The target is a baseplate protein from Herelleviridae, or possibly one domain of it: MAIATETAHVSQAIAFSKRTDLWLELAKSSEWTDETEPDAESSSTTALTEPLVYAKVNQINLIYKKPSDDTSDDPSDVIIYGGQKWLPVGEADAYKNDAKFVLFTVSIDVGAVPTFSWRQSGIVDGVVLANGTTGVIATADKVTSVGNLYMYDNHVVNNYTDDMKLVISYVAEF

We start from this minibinder: QELELIESEDDNVVTFVFAFDFDDGFRVYVRITFYFKNKGKAKEFRRLLLLLLRRRRRRRRRRR

Folding the sequences together gives this model.
């Protein structure tokens, strides 16, 4: 059985970070059986079955974990969870920094879509908008097809109301 | 799955984070920031999130 080296993981992250055709899919208005414990994800899942909103990824960054012994404050530092700092990096420095992570940033502006509640978030490609629909955000009824689901997570319900702006940062490891 | 409400100096902003553990030790991080024009709506939204987190912690304790 072959094993992937760290170089392979970094190469995968680099390739993914160059995509310009990725969208965030927000899905599932129906409740989990237990709202405090969403269902577990499965690697065999190929589609989210209750899509609600699609928003095009507006920024993708190749990132790496700031070393734990580096206590500096850097204007480029990104903090997502638990105090872990991340740094964006270009392809030329990706391998030496073990940059096998991608940060997806998505914004939903005030009034962009009606109020909705969602429980699943995923990264997809192949979004085809209905004839006459343009832009970077669409309700699911304006999307005629979706390509591949690359990753997703199940989470507790989140609520968007159309009087707020929403910014989502999604970090994936390759 | 870990859930955390992040404190903000801006009363109009609510930040919510999930962290997911995968079998291979990898974690996924999702940070959601809600920007409100109305401080009262932001305060009510934060209150409801805190109630959800409290209910979740009680249910997880009962399962242990």
């Amino acid at each position: 059985m072959a094993i992937a080296t760290e170089t392979a993981h970094v190469s995968q992250a680099i390739a993914f970070s160059k995509r310009t055709d990725l969208w965030l899919e927000l899905a599932k208005s129906s409740e989990w059986t237990d709202e405090t414990e969403p269902d577990a994800e499965s690697s065999s899942t190929t589609a989210l079955t209750e899509p609600l909103v699609y928003a095009k990824v507006n920024q993708i960054n190749l990132i790496y974990k700031k070393p734990s012994d580096d206590t500096s404050d850097d204007p480029s530092d990104v903090i997502i969870y638990g105090g872990q700092k991340w740094l964006p990096v270009g392809e030329a420095d990706a391998y030496k920094n073990d940059a096998k992570f991608v940060l997806f940033t998505v914004s939903i502006d005030v009034g962009a879509v009606p109020t909705f509640s969602w429980r699943q978030s995923g990264i997809v490609d192949g979004v085809v908008l209905a004839n006459g629909t343009t832009g970077v955000i669409a309700t699911a009824d304006k999307v005629t097809s979706v390509g591949n689901l690359y990753m997703y997570d199940n989470h507790v319900v989140n609520n968007y109301t159309d009087d707020m702006k929403l910014v989502i940062s999604y970090v994936a490891e390759f | 799955q870990e859930l955390e409400l992040i404190e903000s100096e801006d009363d109009n902003v609510v930040t919510f984070v999930f962290a997911f553990d995968f079998d291979d030790g990898f974690r996924v991080y999702v940070r959601i920031t809600f920007y409100f024009k109305n401080k009262g709506k932001a305060k009510e939204f934060r209150r409801l999130l805190l109630l959800l987190l409290r209910r979740r912690r009680r249910r997880r304790r009962r399962r242990r």

Every structure and every effect on binding here comes from computation, not from an experiment.

## Variant 1: Glu4→Met + Phe20→Arg

We begin with two binder strand residues: Glu4 rests against target Tyr81, and Phe20 against target Asp153, Asn154 and His155. In terms of predicted binding, this pair of mutations is a step backward from the starting sequence, which remains our working design. The binder can no longer be placed reliably. Losing the aromatic ring may matter, but either mutation could be responsible.

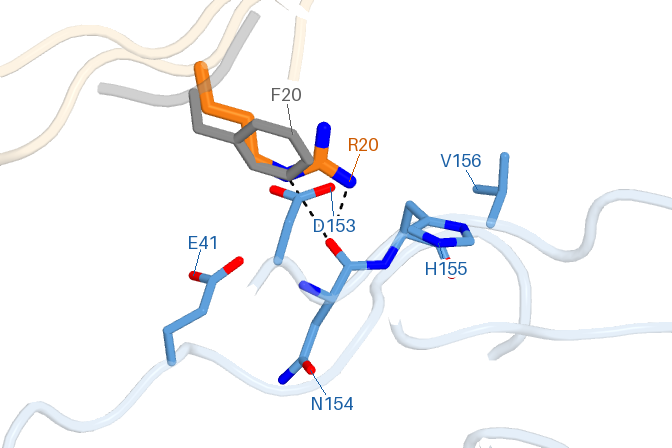
Phe20→Arg near target Glu41 and Asp153 to Val156, with the old side chain gray, the new one orange and target residues blue. Dashes in these pictures mark polar contacts in a single prediction; the description keeps to bonds found in a majority of the models.

## Variant 2: Glu4→Leu + Phe26→Trp

Glu4, beside target Tyr81, changes again, now with Phe26, which meets target Ala172 and Glu173 from the binder's third strand. Modelled binding trails that of the working design. No trustworthy pose emerges, so we cannot separate the lost glutamate from the bulkier ring.

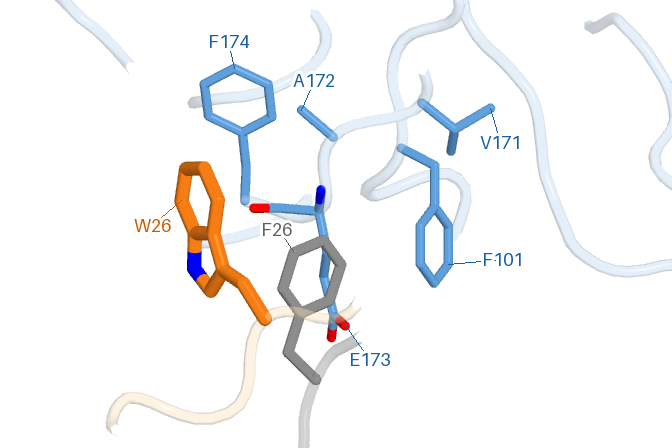
Phe26→Trp, overlaid on the earlier pose, near target Phe101 and Val171 to Phe174.

## Variant 3: Ile32→Gln + Lys41→Arg

The binder's third-strand Ile32 touches target Leu166 and Ile168, while Lys41, in its helix, forms a salt bridge with target Asp163. Applied to the working design, these mutations are predicted to be about neutral, and are not kept. Gln32 stays against target Ile168 and hydrogen-bonds to Asn158; Arg41 keeps the bridge and bonds to target Thr161. Lost packing, including binder Phe16 against target Val156, may offset the new bonds.

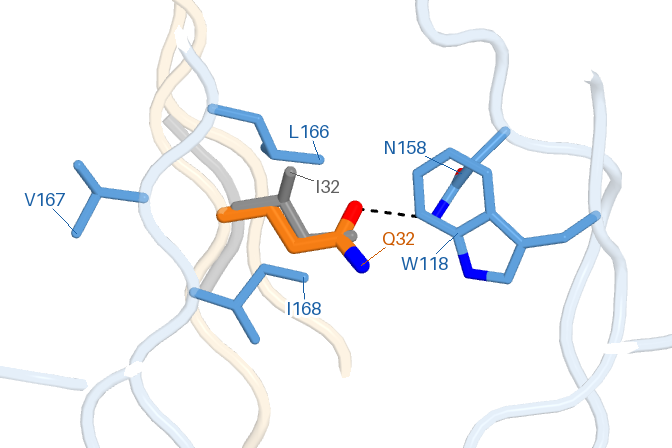
Ile32→Gln among target Trp118, Asn158, Leu166 and Ile168.

## Variant 4: Tyr29→Arg

Binder Tyr29, on the third strand, nestles among target Ile80, Tyr81, Trp86 and Val171, and pairs with the backbone of Val171. Following the mutation, the complex shows impaired computed binding. Its pose becomes uncertain, probably because a flexible, charged side chain is a poor substitute for a ring in this largely nonpolar patch.

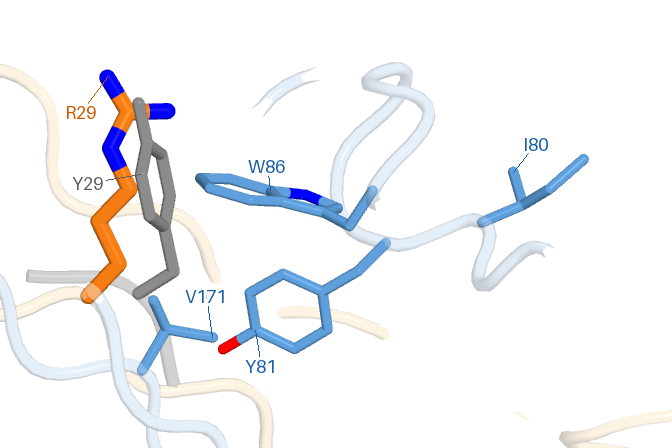
Tyr29→Arg among target Ile80, Tyr81, Trp86 and Val171.

## Variant 5: Phe45→Arg

From the binder's helix, Phe45 only grazes target Asn159 and Met164. In this variant, predicted recognition of the target roughly equals that of the working design, so phenylalanine stays. Arg45 hydrogen-bonds to target Asn158, but binder Phe20 leaves target His155, and binder Arg27 approaches the like-charged target Lys65. These effects may cancel.

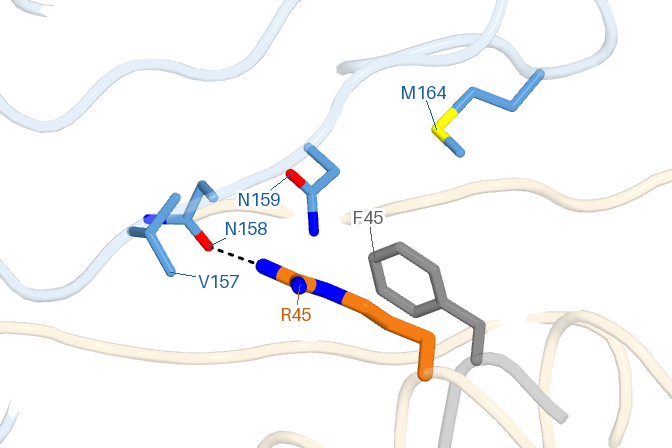
Phe45→Arg near target Asn158, Asn159 and Met164.

## Variant 6: Leu3→Ile + Thr33→Phe

On the binder's first strand, Leu3 leans on target Val156; on its third, Thr33 pairs backbone to backbone with target Val167. Introduced together, the mutations are a predicted setback for binding. Without a dependable pose, we can only guess that altered branching or the large new ring disturbs the fit.

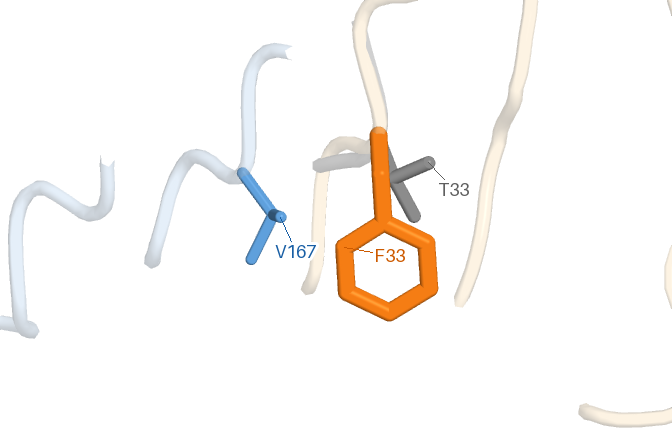
Thr33→Phe beside target Val167.

## Variant 7: Arg31→Ile + Leu52→Phe

Binder Arg31 hydrogen-bonds to the backbone of target Ile79 and Ile80, and Leu52, in the helix, contacts target Val156. In terms of modelled binding, this pair is an improvement, and it becomes the working design. Ile31 gives up those bonds but lies against target Ile80 and Ser169, keeping its backbone pairing with Ser169. Phe52 still meets target Val156. Better nonpolar packing at either site could explain the gain.

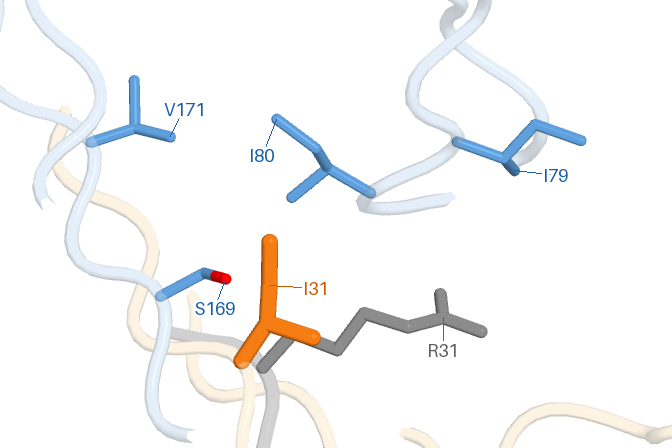
Arg31→Ile near target Ile79, Ile80, Ser169 and Val171.

## Variant 8: Phe18→Asp + Arg63→Ala

Phe18, on the binder's second strand, covers target His155, Val156 and Asn158, while Arg63, near the helix end, just brushes target Asp34 and Glu37. Predicted binding falls far behind that of the working design, and no reliable pose remains. A charge at a packed position is the likelier cause, though the two mutations are not separated.

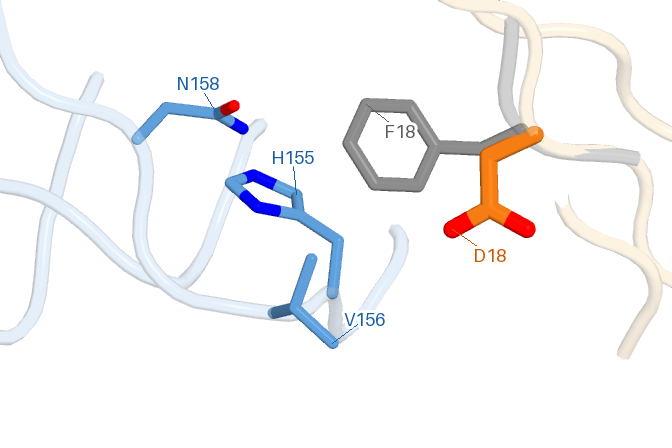
Phe18→Asp beside target His155, Val156 and Asn158.

## Variant 9: Phe26→Gln + Tyr35→Arg

Now take the two ends of the binder's third strand: Phe26 touches target Glu173, and Tyr35 lies across target Lys165 and Val167. Applied to the working design, the pair is expected to disfavor binding. Gln26 scarcely reaches its partner, and Arg35 retains only the backbone bond to target Lys165. Binder Leu3 and Phe16 also leave target Val156, suggesting that one or both rings help seat the whole sheet.

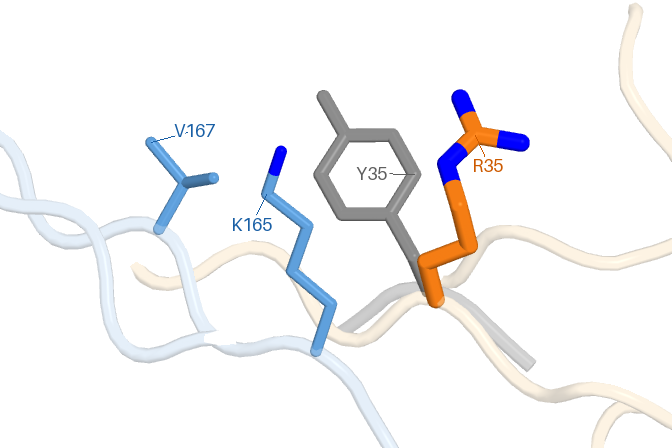
Tyr35→Arg beside target Lys165 and Val167.

## Variant 10: Gln1→Lys

The binder's first residue touches target His155 and hydrogen-bonds to the backbone of Asn154. Following the mutation, computed binding is essentially unchanged, so Gln1 stays. Lys1 keeps that bond and adds salt bridges to target Glu41 and Asp153. At a chain end, such bridges may barely repay the cost of shedding water and losing mobility.

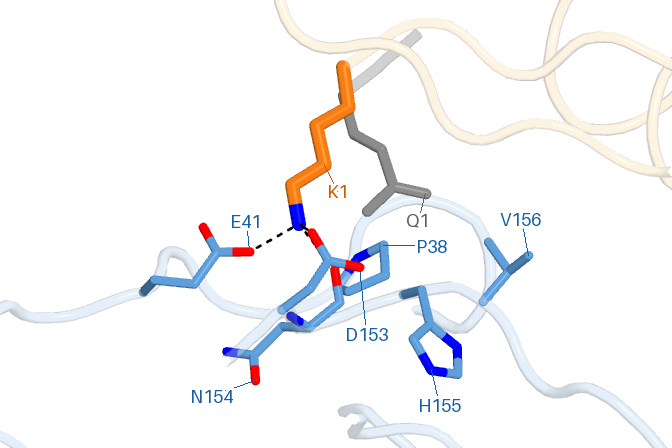
Gln1→Lys near target Glu41, Asp153, Asn154 and His155.

## Variant 11: Phe34→Ile

Binder Phe34, on the third strand, sits against target Met164 and Leu166. With isoleucine here, predicted recognition is poorer than in the working design. Ile34 reaches the same partners, but binder Leu3 and Phe16 lose target Val156, and binder Ile32 loses target Ile168. The smaller, branched side chain may shift how the sheet settles.

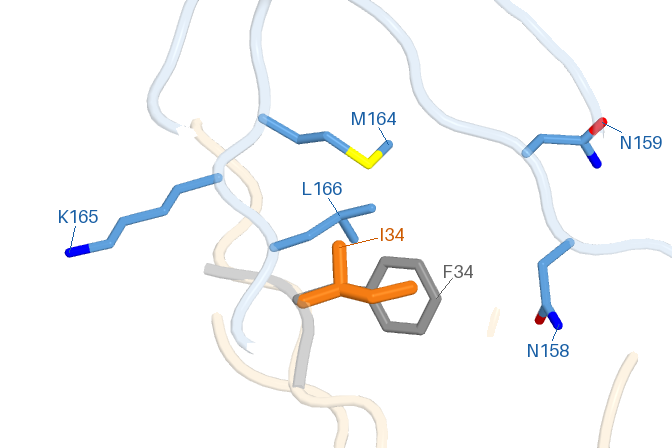
Phe34→Ile near target Met164, Lys165 and Leu166.

## Variant 12: Phe18→Ala + Phe22→Arg

We return to binder Phe18, over target His155, Val156 and Asn158, along with Phe22, which lies on the same strand and has no consistent target partner. Introduced into this binder, the pair is a large setback for modelled binding, leaving the pose unresolved. Alanine probably removes useful packing, although Arg22 may contribute.

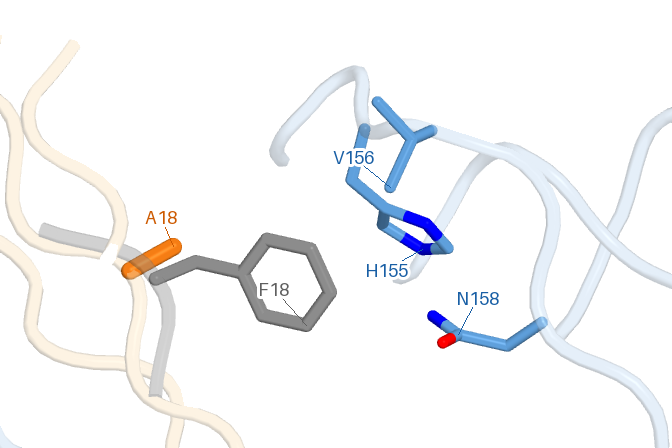
Phe18→Ala beside target His155, Val156 and Asn158.

## Variant 13: Phe20→Val + Arg56→Phe

In the working design, Phe20 contacts target Asp153, and the helix residue Arg56 rests on target Thr36 and bonds to its backbone. In terms of predicted binding, these mutations are a step backward. There is no reliable pose to inspect, but valine offers less surface, and a phenylalanine side chain cannot make that hydrogen bond. Either could matter.

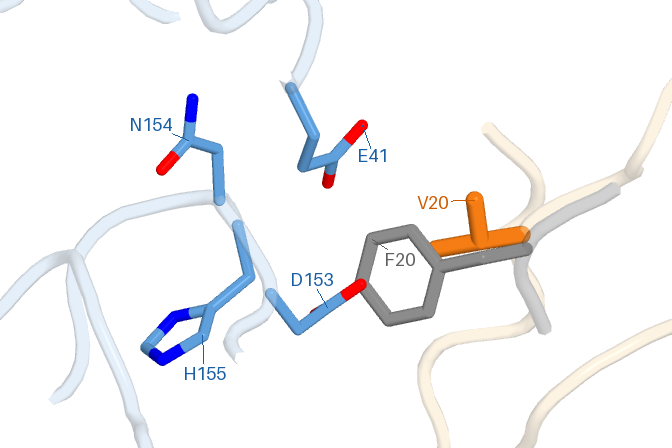
Phe20→Val near target Glu41 and Asp153 to His155.

## Variant 14: Phe18→Met + Phe22→Tyr

Here again are binder Phe18, against target His155, Val156 and Asn158, and Phe22, without a lasting contact. Computed binding far surpasses that of the working design, and both mutations are carried forward. Met18 touches only target His155, while Tyr22 hydrogen-bonds to target Glu41 and Asp153. Binder Phe16 gains target Asn158, and binder Arg27 extends the backbone pairing to target Glu173. Plausibly, the hydroxyl suits the acidic pair while flexible methionine lets the sheet settle, but neither mutation is tested alone.

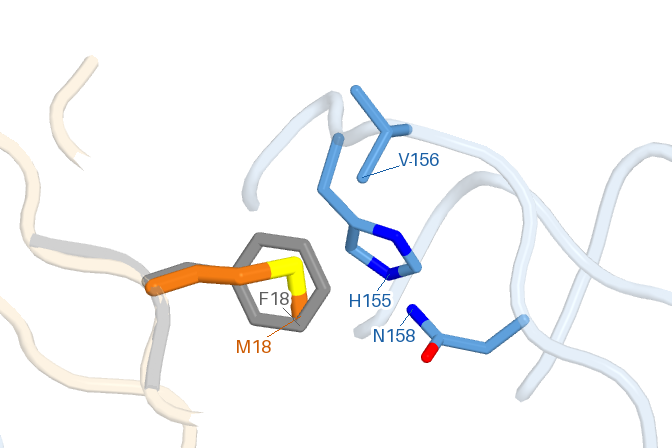
Phe18→Met beside target His155, Val156 and Asn158.

## Variant 15: Ile32→His

Binder Ile32 now fits among target Trp118, Asn158 and Ile168. In this variant, predicted recognition is far poorer than in the working design. His32 keeps target Ile168 and hydrogen-bonds to Asn158 but loses Trp118, while binder Leu3 and Phe16 come away from target Val156. Glutamine is tolerated here in variant 3, in a different background, so the rigid ring's shape may matter more than polarity alone.

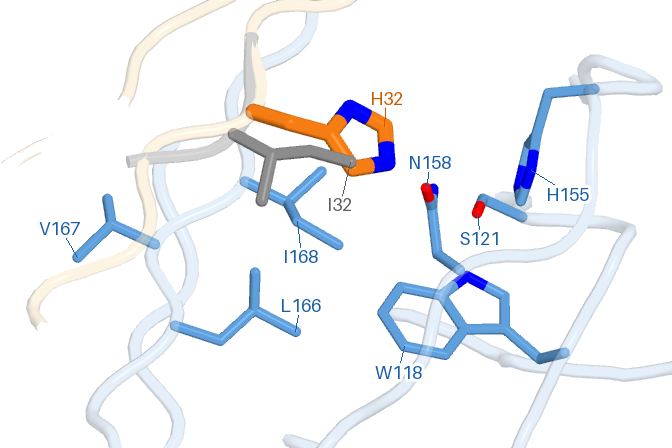
Ile32→His among target Trp118, Asn158, Leu166 and Ile168.

## Variant 16: Ile31→Arg

This mutation restores the original residue at binder position 31, where isoleucine lies against target Ile80 and Ser169. Applied to the working design, it is predicted to favor binding, and it is kept. Arg31 regains its hydrogen bonds to the backbone of target Ile79 and Ile80 while still touching Ile80, a combination that seems to suit this loop. The gain in variant 7 therefore probably comes from Leu52→Phe, though the background has since changed.

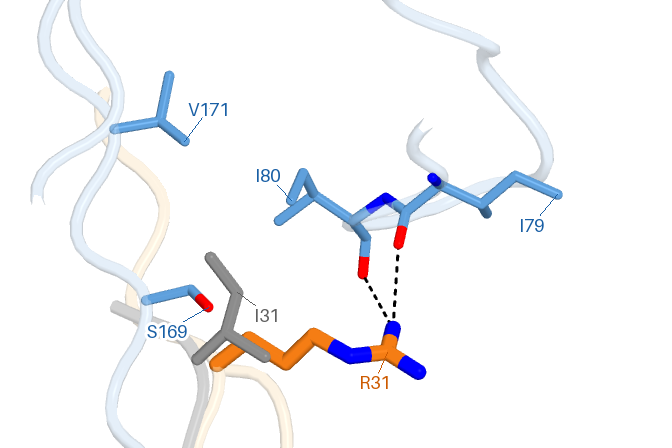
Ile31→Arg near target Ile79, Ile80, Ser169 and Val171.

## What the predictions favor

The best design overall is variant 16, which carries Phe18→Met + Phe22→Tyr + Leu52→Phe. Its interface is confidently modelled, and its predicted binding is far better than at the start.

Here is its sequence: QELELIESEDDNVVTFVMAFDYDDGFRVYVRITFYFKNKGKAKEFRRLLLLFLRRRRRRRRRRR

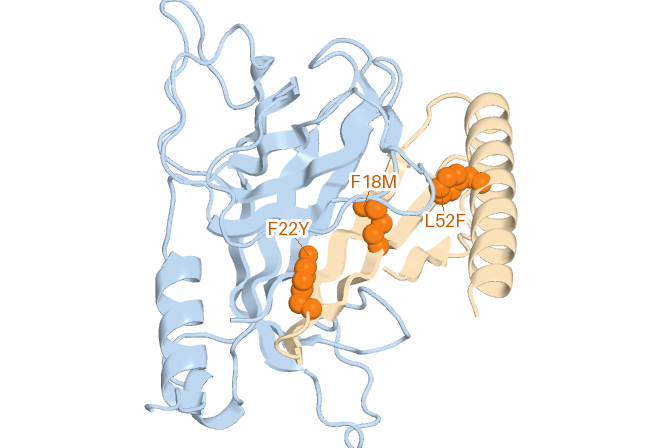
The final complex, with the target pale blue, the binder pale orange and side chains that differ from the start as orange spheres.

The predictions favor a binder whose third strand pairs with the target backbone from Lys165 to Glu173. Along that strand, they favor aromatic Tyr29 in the target's patch around Tyr81 and Trp86, Arg31 bonding to the adjoining loop, aliphatic Ile32 against target Ile168, and Phe34 over target Met164 and Leu166.

On the binder's second strand, they favor methionine at 18 together with tyrosine at 22, whose hydroxyl can reach target Asp153. Nonpolar Leu3, Phe16 and Phe52 gather around target Val156, and the helix's arginines face the target's acidic loop from Asp34 to Glu37.

They disfavor arginine at binder position 29, histidine at 32 and isoleucine at 34. Paired mutations also caution against a tiny or charged residue at 18, and against removing the rings at 20, 26 and 35. Finally, extra polar contacts alone do not ensure a predicted gain: the models favor them when the surrounding packing and backbone pairing hold.